Interviewer: The target is a TonB C-terminal domain-containing protein from Bacteroidota.

Target sequence: MKKYIIIGLLCAFSNLIQGQEKNEVAFAVIEQVPIYKGCKKNLSNKEQRACMSSKVTKHVVKHFNIKVAKGLGFPNGKVRIDLIFKINTKGDVVGIRARGPHKKLEEEARRVINLLPKFIPGYQKGKPVTVPYALPLIFNIDNSKYNKKK

Starting minibinder: DEELLNEIKMMLSAYMKNGMMPPFIVAMGQMDEEEKIFYEETIKFVLENDFDSEEDVEKKAEELYEKIMKKLEENQ

Computed backbone of the complex, before any changes:
Amino acid sequence: MKKYIIIGLLCAFSNLIQGQEKNEVAFAVIEQVPIYKGCKKNLSNKEQRACMSSKVTKHVVKHFNIKVAKGLGFPNGKVRIDLIFKINTKGDVVGIRARGPHKKLEEEARRVINLLPKFIPGYQKGKPVTVPYALPLIFNIDNSKYNKKK
Amino acid sequence: DEELLNEIKMMLSAYMKNGMMPPFIVAMGQMDEEEKIFYEETIKFVLENDFDSEEDVEKKAEELYEKIMKKLEENQ
Repeated sequence: MKKYIIIGLLCAFSNLIQGQEKNEVAFAVIEQVPIYKGCKKNLSNKEQRACMSSKVTKHVVKHFNIKVAKGLGFPNGKVRIDLIFKINTKGDVVGIRARGPHKKLEEEARRVINLLPKFIPGYQKGKPVTVPYALPLIFNIDNSKYNKKK
Repeated sequence: DEELLNEIKMMLSAYMKNGMMPPFIVAMGQMDEEEKIFYEETIKFVLENDFDSEEDVEKKAEELYEKIMKKLEENQ
């Protein structure tokens, strides 16, 4: 009643080597990322991402009203809001979603992203494609700053 | 490299002064491994640390730079 076994060593190894190539090919490093208004058009994709990051940063700092956190009962400390959005094939910002610790912060985050200008869309094989983005916002609540008269 | 350290210093100084980290826009599926490491380590560091003065920012920027460089070496 001893169960051992085994035997077909030759049959095992030819199947282990195949089969990964197709899943590895299905990924989309696109040929041209979306271009933010005012970024030079002749930049590499990495430079375009850096330029877009700089422009979006300035946009968020300019438009995001952190005072919407005033009176919502937050303790002092860090707050994170996770935004997701897409740049569609027309260059429009669509599909804006926000998740954070309070509905009013989520609404403000969505409002600010909705103010972004139209982009030049991304391209793959000469055709425009939709490109998804994530944008975590991290800020510090300091309730003493909300109560100062100056 | 020195350019990266200066970029980190500027980012952390802006966070201390404005109360908001300059947001990293993440092109999902389009970032190379070095960009991913920089982004992930920076967010983790900002969530775990406080920045109370420009002197503290200088120290913290060097700490973050070293963490990033260590991770970049480990992935080579």

All structures and binding outcomes here are computed predictions, not measurements.

What does the binder mutation L47M do to binding?

Designer: It strengthens predicted binding and is kept. In the binder's second helix, leucine rests against target I138. Methionine also reaches target K78 and R80, probably because it is longer and more flexible.

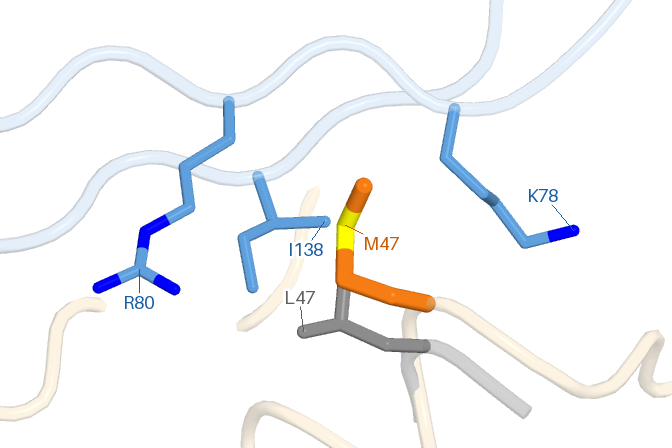
L47M beside target K78, R80 and I138, with the old side chain gray, the new one orange and target residues blue. Dashes in these pictures mark polar contacts in a single prediction; a bond that most other predictions lack is treated as absent in the text.

Interviewer: Assess whether adding M21F, P22I and F24L damages binding.

Designer: It doesn't; predicted binding improves greatly, and these loop mutations carry forward. Binder F21 retains the backbone hydrogen bond to target I138, while L24 only grazes the surface. Binder I22 settles against target T57, V60, L135 and L137, largely taking over from neighboring P23. That hydrophobic fit may explain the gain, though no mutation is isolated.

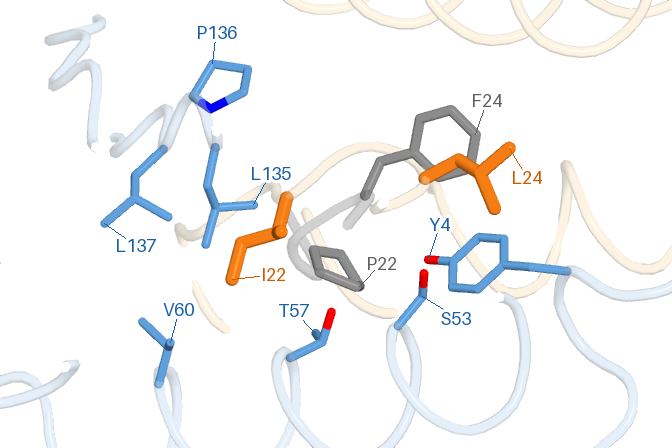
F24L and P22I near target S53, T57, V60, L135 and L137, with the old binder overlaid on the new pose.

Interviewer: Are D32E and E35D bad news for binding?

Designer: Yes, modelled binding suffers, so both are dropped. Binder position 32 has no stable contact either way. In the second helix, E35 loses its salt bridge to target R49, plausibly because aspartate is shorter.

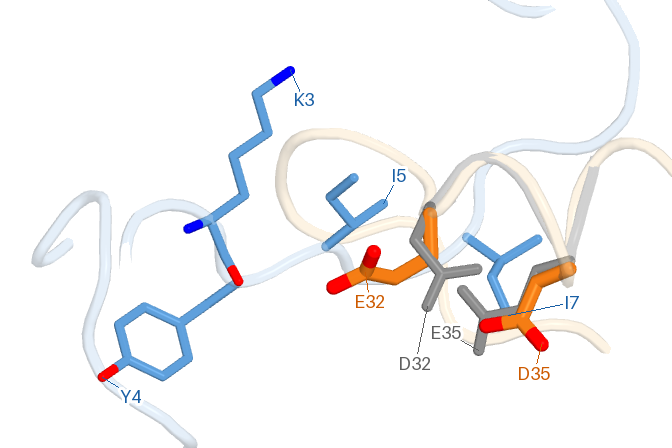
E35D and D32E with target K3, Y4, I5 and I7, the old binder overlaid on the new pose.

Interviewer: True or false: compared with the best design so far, V26P, M28K and Q30A change binding very little.

Designer: True, as predicted, and they aren't adopted. Binder position 28 lets go of target P132, Y133 and A134, and position 30 trades target V29 and I30 for F27. Binder L24 moves onto target M52, V56 and F85, which may compensate.

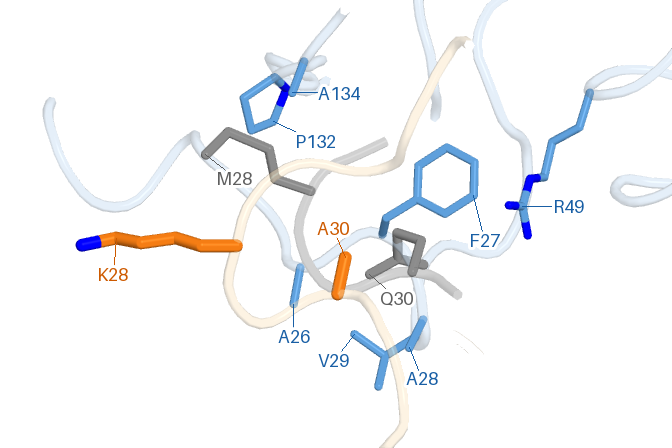
Q30A and M28K near target F27, V29, P132 and A134.

Interviewer: Does A27Y leave affinity intact?

Designer: No, predicted affinity drops sharply, so alanine stays. Tyrosine keeps contact with target Y133 and adds a backbone hydrogen bond to P132, but binder I25 loses target S53 and V56. The bulky ring seems to displace the loop.

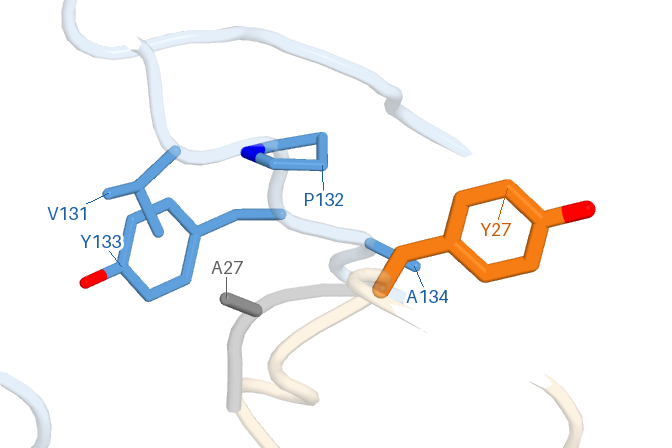
A27Y beside target V131, P132 and Y133.

Interviewer: What do E7L, Y15F and Q30A do to binding?

Designer: They weaken predicted binding greatly and are discarded. In the binder's first helix, L7 has no lasting contact, and F15 lacks the hydroxyl to hydrogen-bond with target N140. Binder A30 gives up target V29 and I30 for a backbone bond to R49. Either loss could contribute.

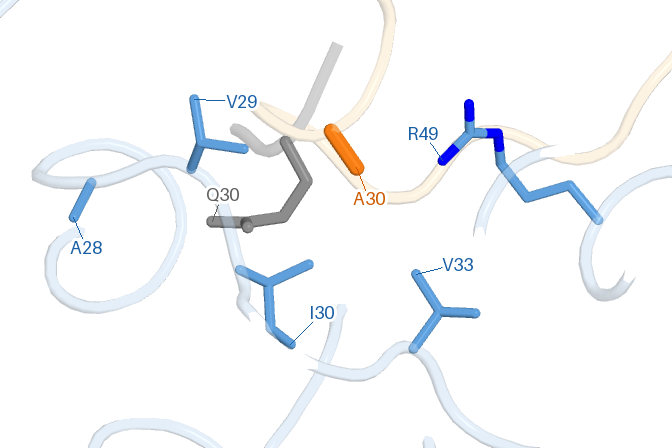
Q30A near target V29, I30 and R49.

Interviewer: Assess whether D1Q, E34D and M47E damage binding.

Designer: They do; computed binding suffers badly, and none is kept. Binder positions 1 and 34 make no stable contact. E47 still touches target I138 and gains a salt bridge to R80, yet binder I25 loses target S53. A charge may suit this partly hydrophobic patch poorly.

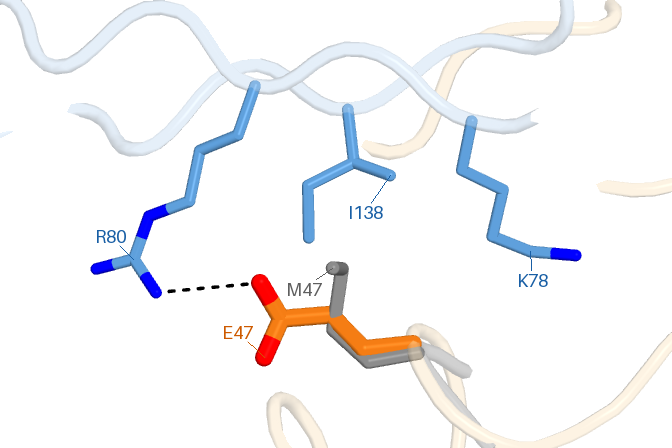
M47E beside target K78, R80 and I138.

Interviewer: Frankly, are E34L and I43E bad news?

Designer: Yes, predicted binding falls steeply, so neither stays. The mutant has no reliable modelled arrangement, so contacts can't explain it. Binder I43 only brushes target R80, P136 and I138; a charge there might disturb the binder's own packing, but that is conjecture.

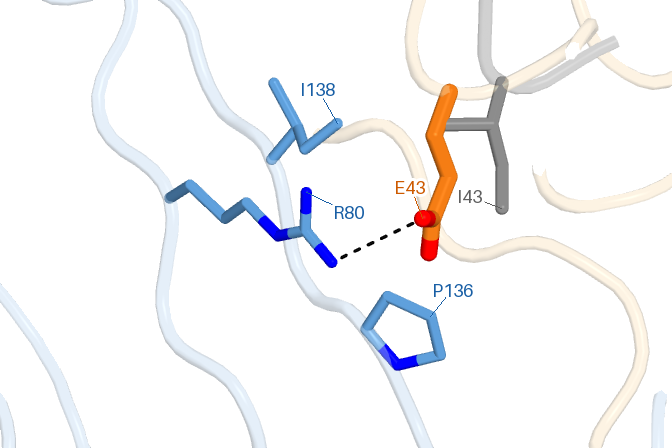
I43E with target R80, P136 and I138.

Interviewer: True or false: P23L, E35D and V46Y change binding very little.

Designer: False; modelled binding deteriorates greatly, and they are set aside. Binder L23 gains a backbone bond to target P136, but D35 loses the salt bridge to target R49, and Y46 gives up valine's packing against target I138. Those losses may outweigh the gain.

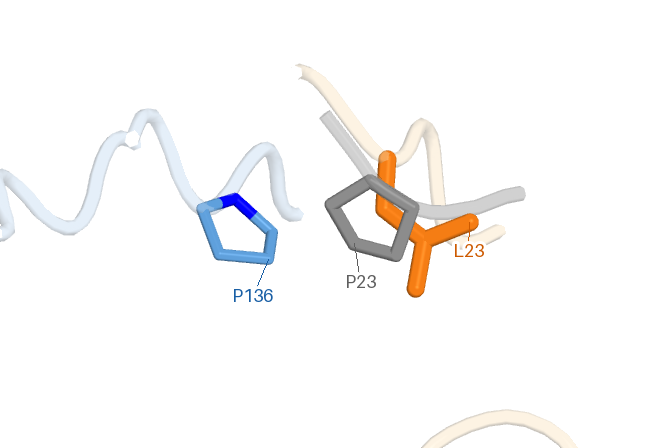
P23L beside target P136.

Interviewer: Do Y15L and A27M leave affinity intact?

Designer: No, expected affinity drops substantially, and both are rejected. Binder L15 loses the hydrogen bond to target N140. M27 spreads across target I30, V33, V131 and Y133, while binder I25 loses its bond to target S53. Bulk at 27 may again be costly, though position 15 could share the blame.

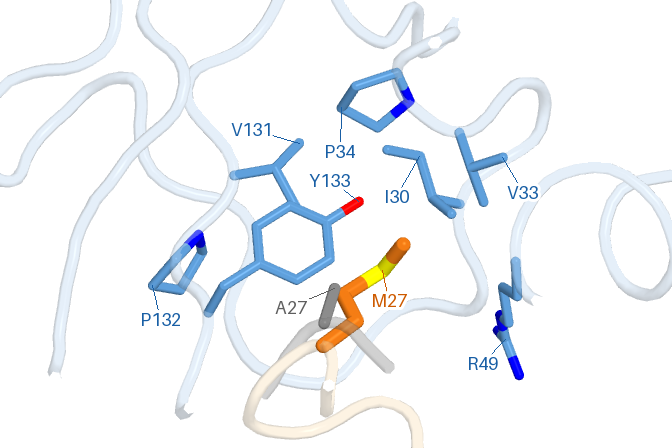
A27M among target I30, V33, V131 and Y133.

Interviewer: What do V26Y and N49Q do to binding?

Designer: They weaken predicted binding severely and aren't retained. Binder Y26 keeps target R49 and adds V131, while Q49 preserves the backbone bond to target K78. The pose shifts and binder M20 leaves target V60, but the contacts hardly explain so large a decline.

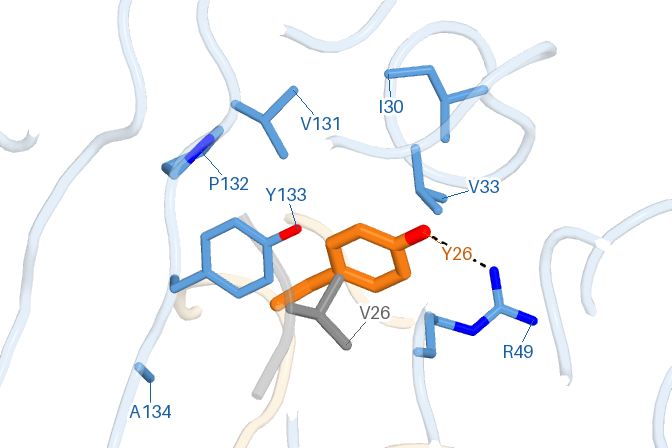
V26Y near target R49 and V131.

Interviewer: Assess whether F21L and I25E damage binding.

Designer: They do; modelled binding suffers heavily, so both are dropped. Binder L21 preserves the contacts with target I138. E25, however, abandons isoleucine's site against target S53, V56 and L135. Burying a charge in that largely hydrophobic pocket is probably too costly.

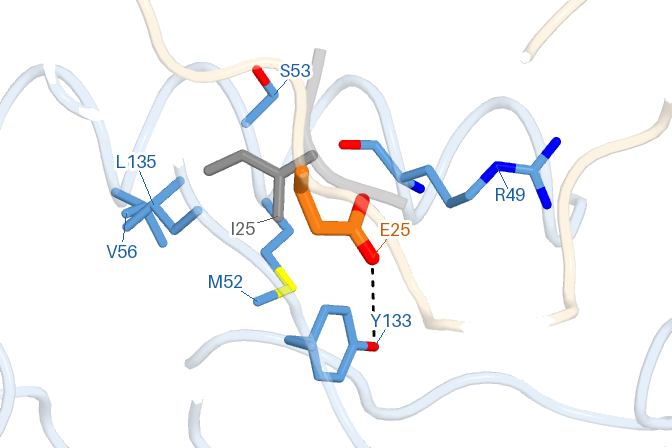
I25E near target S53, V56, Y133 and L135.

Interviewer: Are I25M and A27P bad news for binding?

Designer: No, good news: predicted binding rises, making this the best design so far. Binder M25 keeps isoleucine's contacts and adds target M52 and F85. P27 meets target V33 and V131 as well as Y133. Methionine may fill the pocket better while compact proline steadies the loop, but their contributions can't be separated.

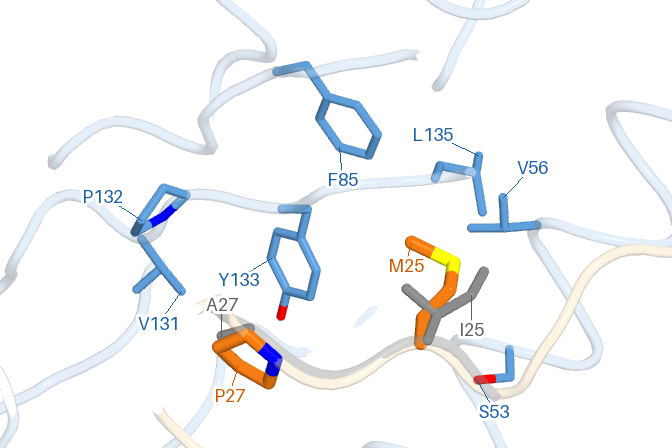
I25M and A27P among target S53, V56, F85, V131 and Y133.

Interviewer: True or false: against that design, V26A, P27D and Q30D change binding very little.

Designer: False; computed binding deteriorates sharply, and none carries forward. Binder A26 loses target R49, D27 leaves target V33, V131 and Y133 for P132, and D30 has no stable partner. The aspartates probably suit these nonpolar surfaces poorly.

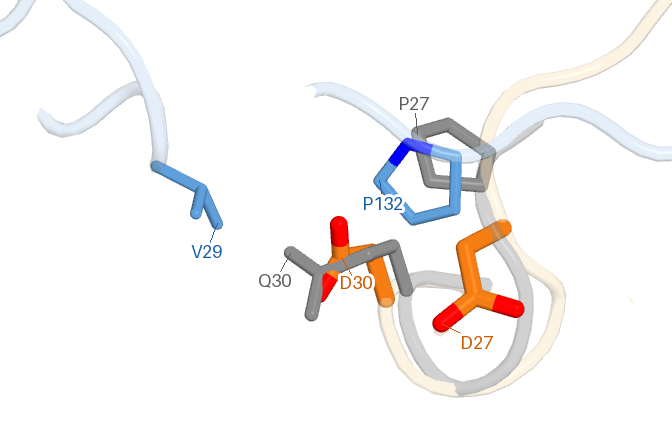
P27D and Q30D near target V29 and P132, with the old binder overlaid on the new pose.

Interviewer: Does M25Y leave affinity intact?

Designer: No, predicted affinity drops, so methionine stays. Tyrosine leaves the pocket for target A134 and P136, binder L24 moves in, and binder M28 loses its backbone bond to target P132. The rigid ring apparently fits less well than a flexible chain.

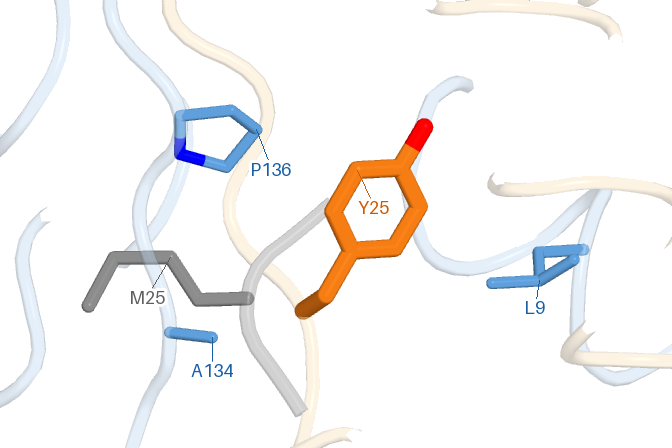
M25Y near target A134 and P136, with the old binder overlaid on the new pose.

Interviewer: What do I22S, L24I and M47Y do to binding?

Designer: They weaken predicted binding greatly and are discarded. Binder S22 makes a backbone bond to target T57 but forfeits isoleucine's hydrophobic packing, a plausible cause. I24 moves onto target S53, V56, Y133 and L135, perhaps competing with binder M25. Y47 keeps methionine's partners and adds a bond to target K78's backbone.

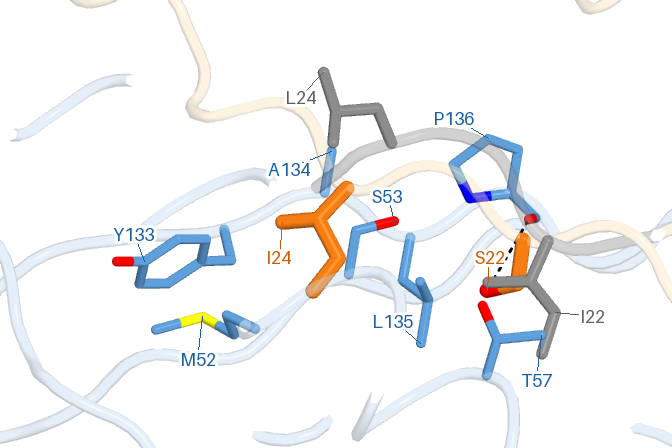
I22S and L24I near target S53, T57, Y133 and L135.

Interviewer: Assess whether Q30A alone damages binding.

Designer: It does; modelled binding suffers, so glutamine stays. It hydrogen-bonds to the backbone of target A28 and I30 and lies against V29 and I30, whereas alanine only skims target R49. Those contacts appear useful, and accompanying mutations may have masked their loss in the earlier neutral mutant.

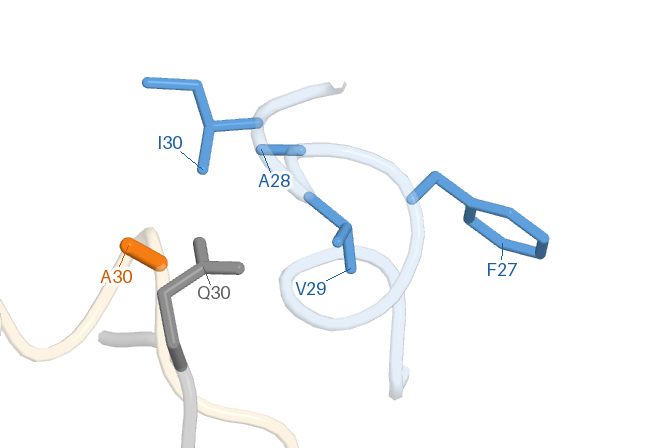
Q30A beside target A28, V29 and I30.

Interviewer: Which design comes out best overall?

Designer: The one carrying M21F, P22I, F24L, I25M, A27P and L47M. It is predicted to bind far better than the start, with a confidently modelled interface.

Its sequence: DEELLNEIKMMLSAYMKNGMFIPLMVPMGQMDEEEKIFYEETIKFVMENDFDSEEDVEKKAEELYEKIMKKLEENQ

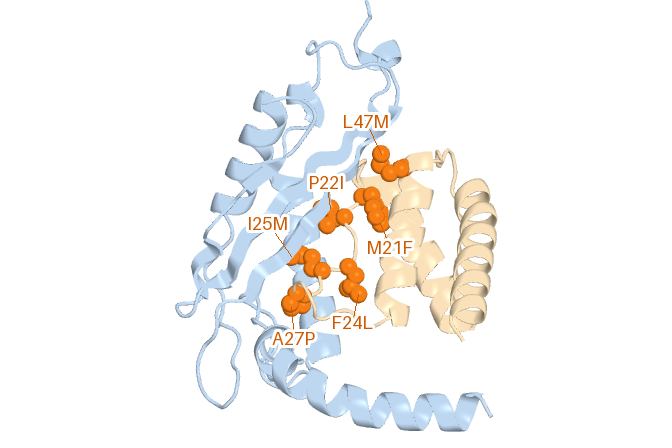
The final complex, with the target pale blue, the binder pale orange and side chains that differ from the start as orange spheres.

Interviewer: What does this target want from a binder?

Designer: The predictions favor a loop lying along the target's strand, with backbone bonds from binder positions 21 and 28 to target I138 and P132. They favor nonaromatic hydrophobic side chains at the anchoring sites: isoleucine at 22 against target V60, L135 and L137, methionine at 25 in the pocket around target M52, V56 and F85, and compact proline at 27 against target Y133.

Around that core, they favor binder M47 against target K78, R80 and I138, binder Q30 for bonding to the target's backbone, and probably binder E35 for reaching target R49.

They disfavor tyrosine at binder positions 25 and 27. Acidic residues at 25, 27, 43 or 47 and serine at 22 also look worth avoiding, although that evidence comes from combined mutations. An added hydrogen bond or salt bridge seems a poor trade when it unseats the loop's hydrophobic packing.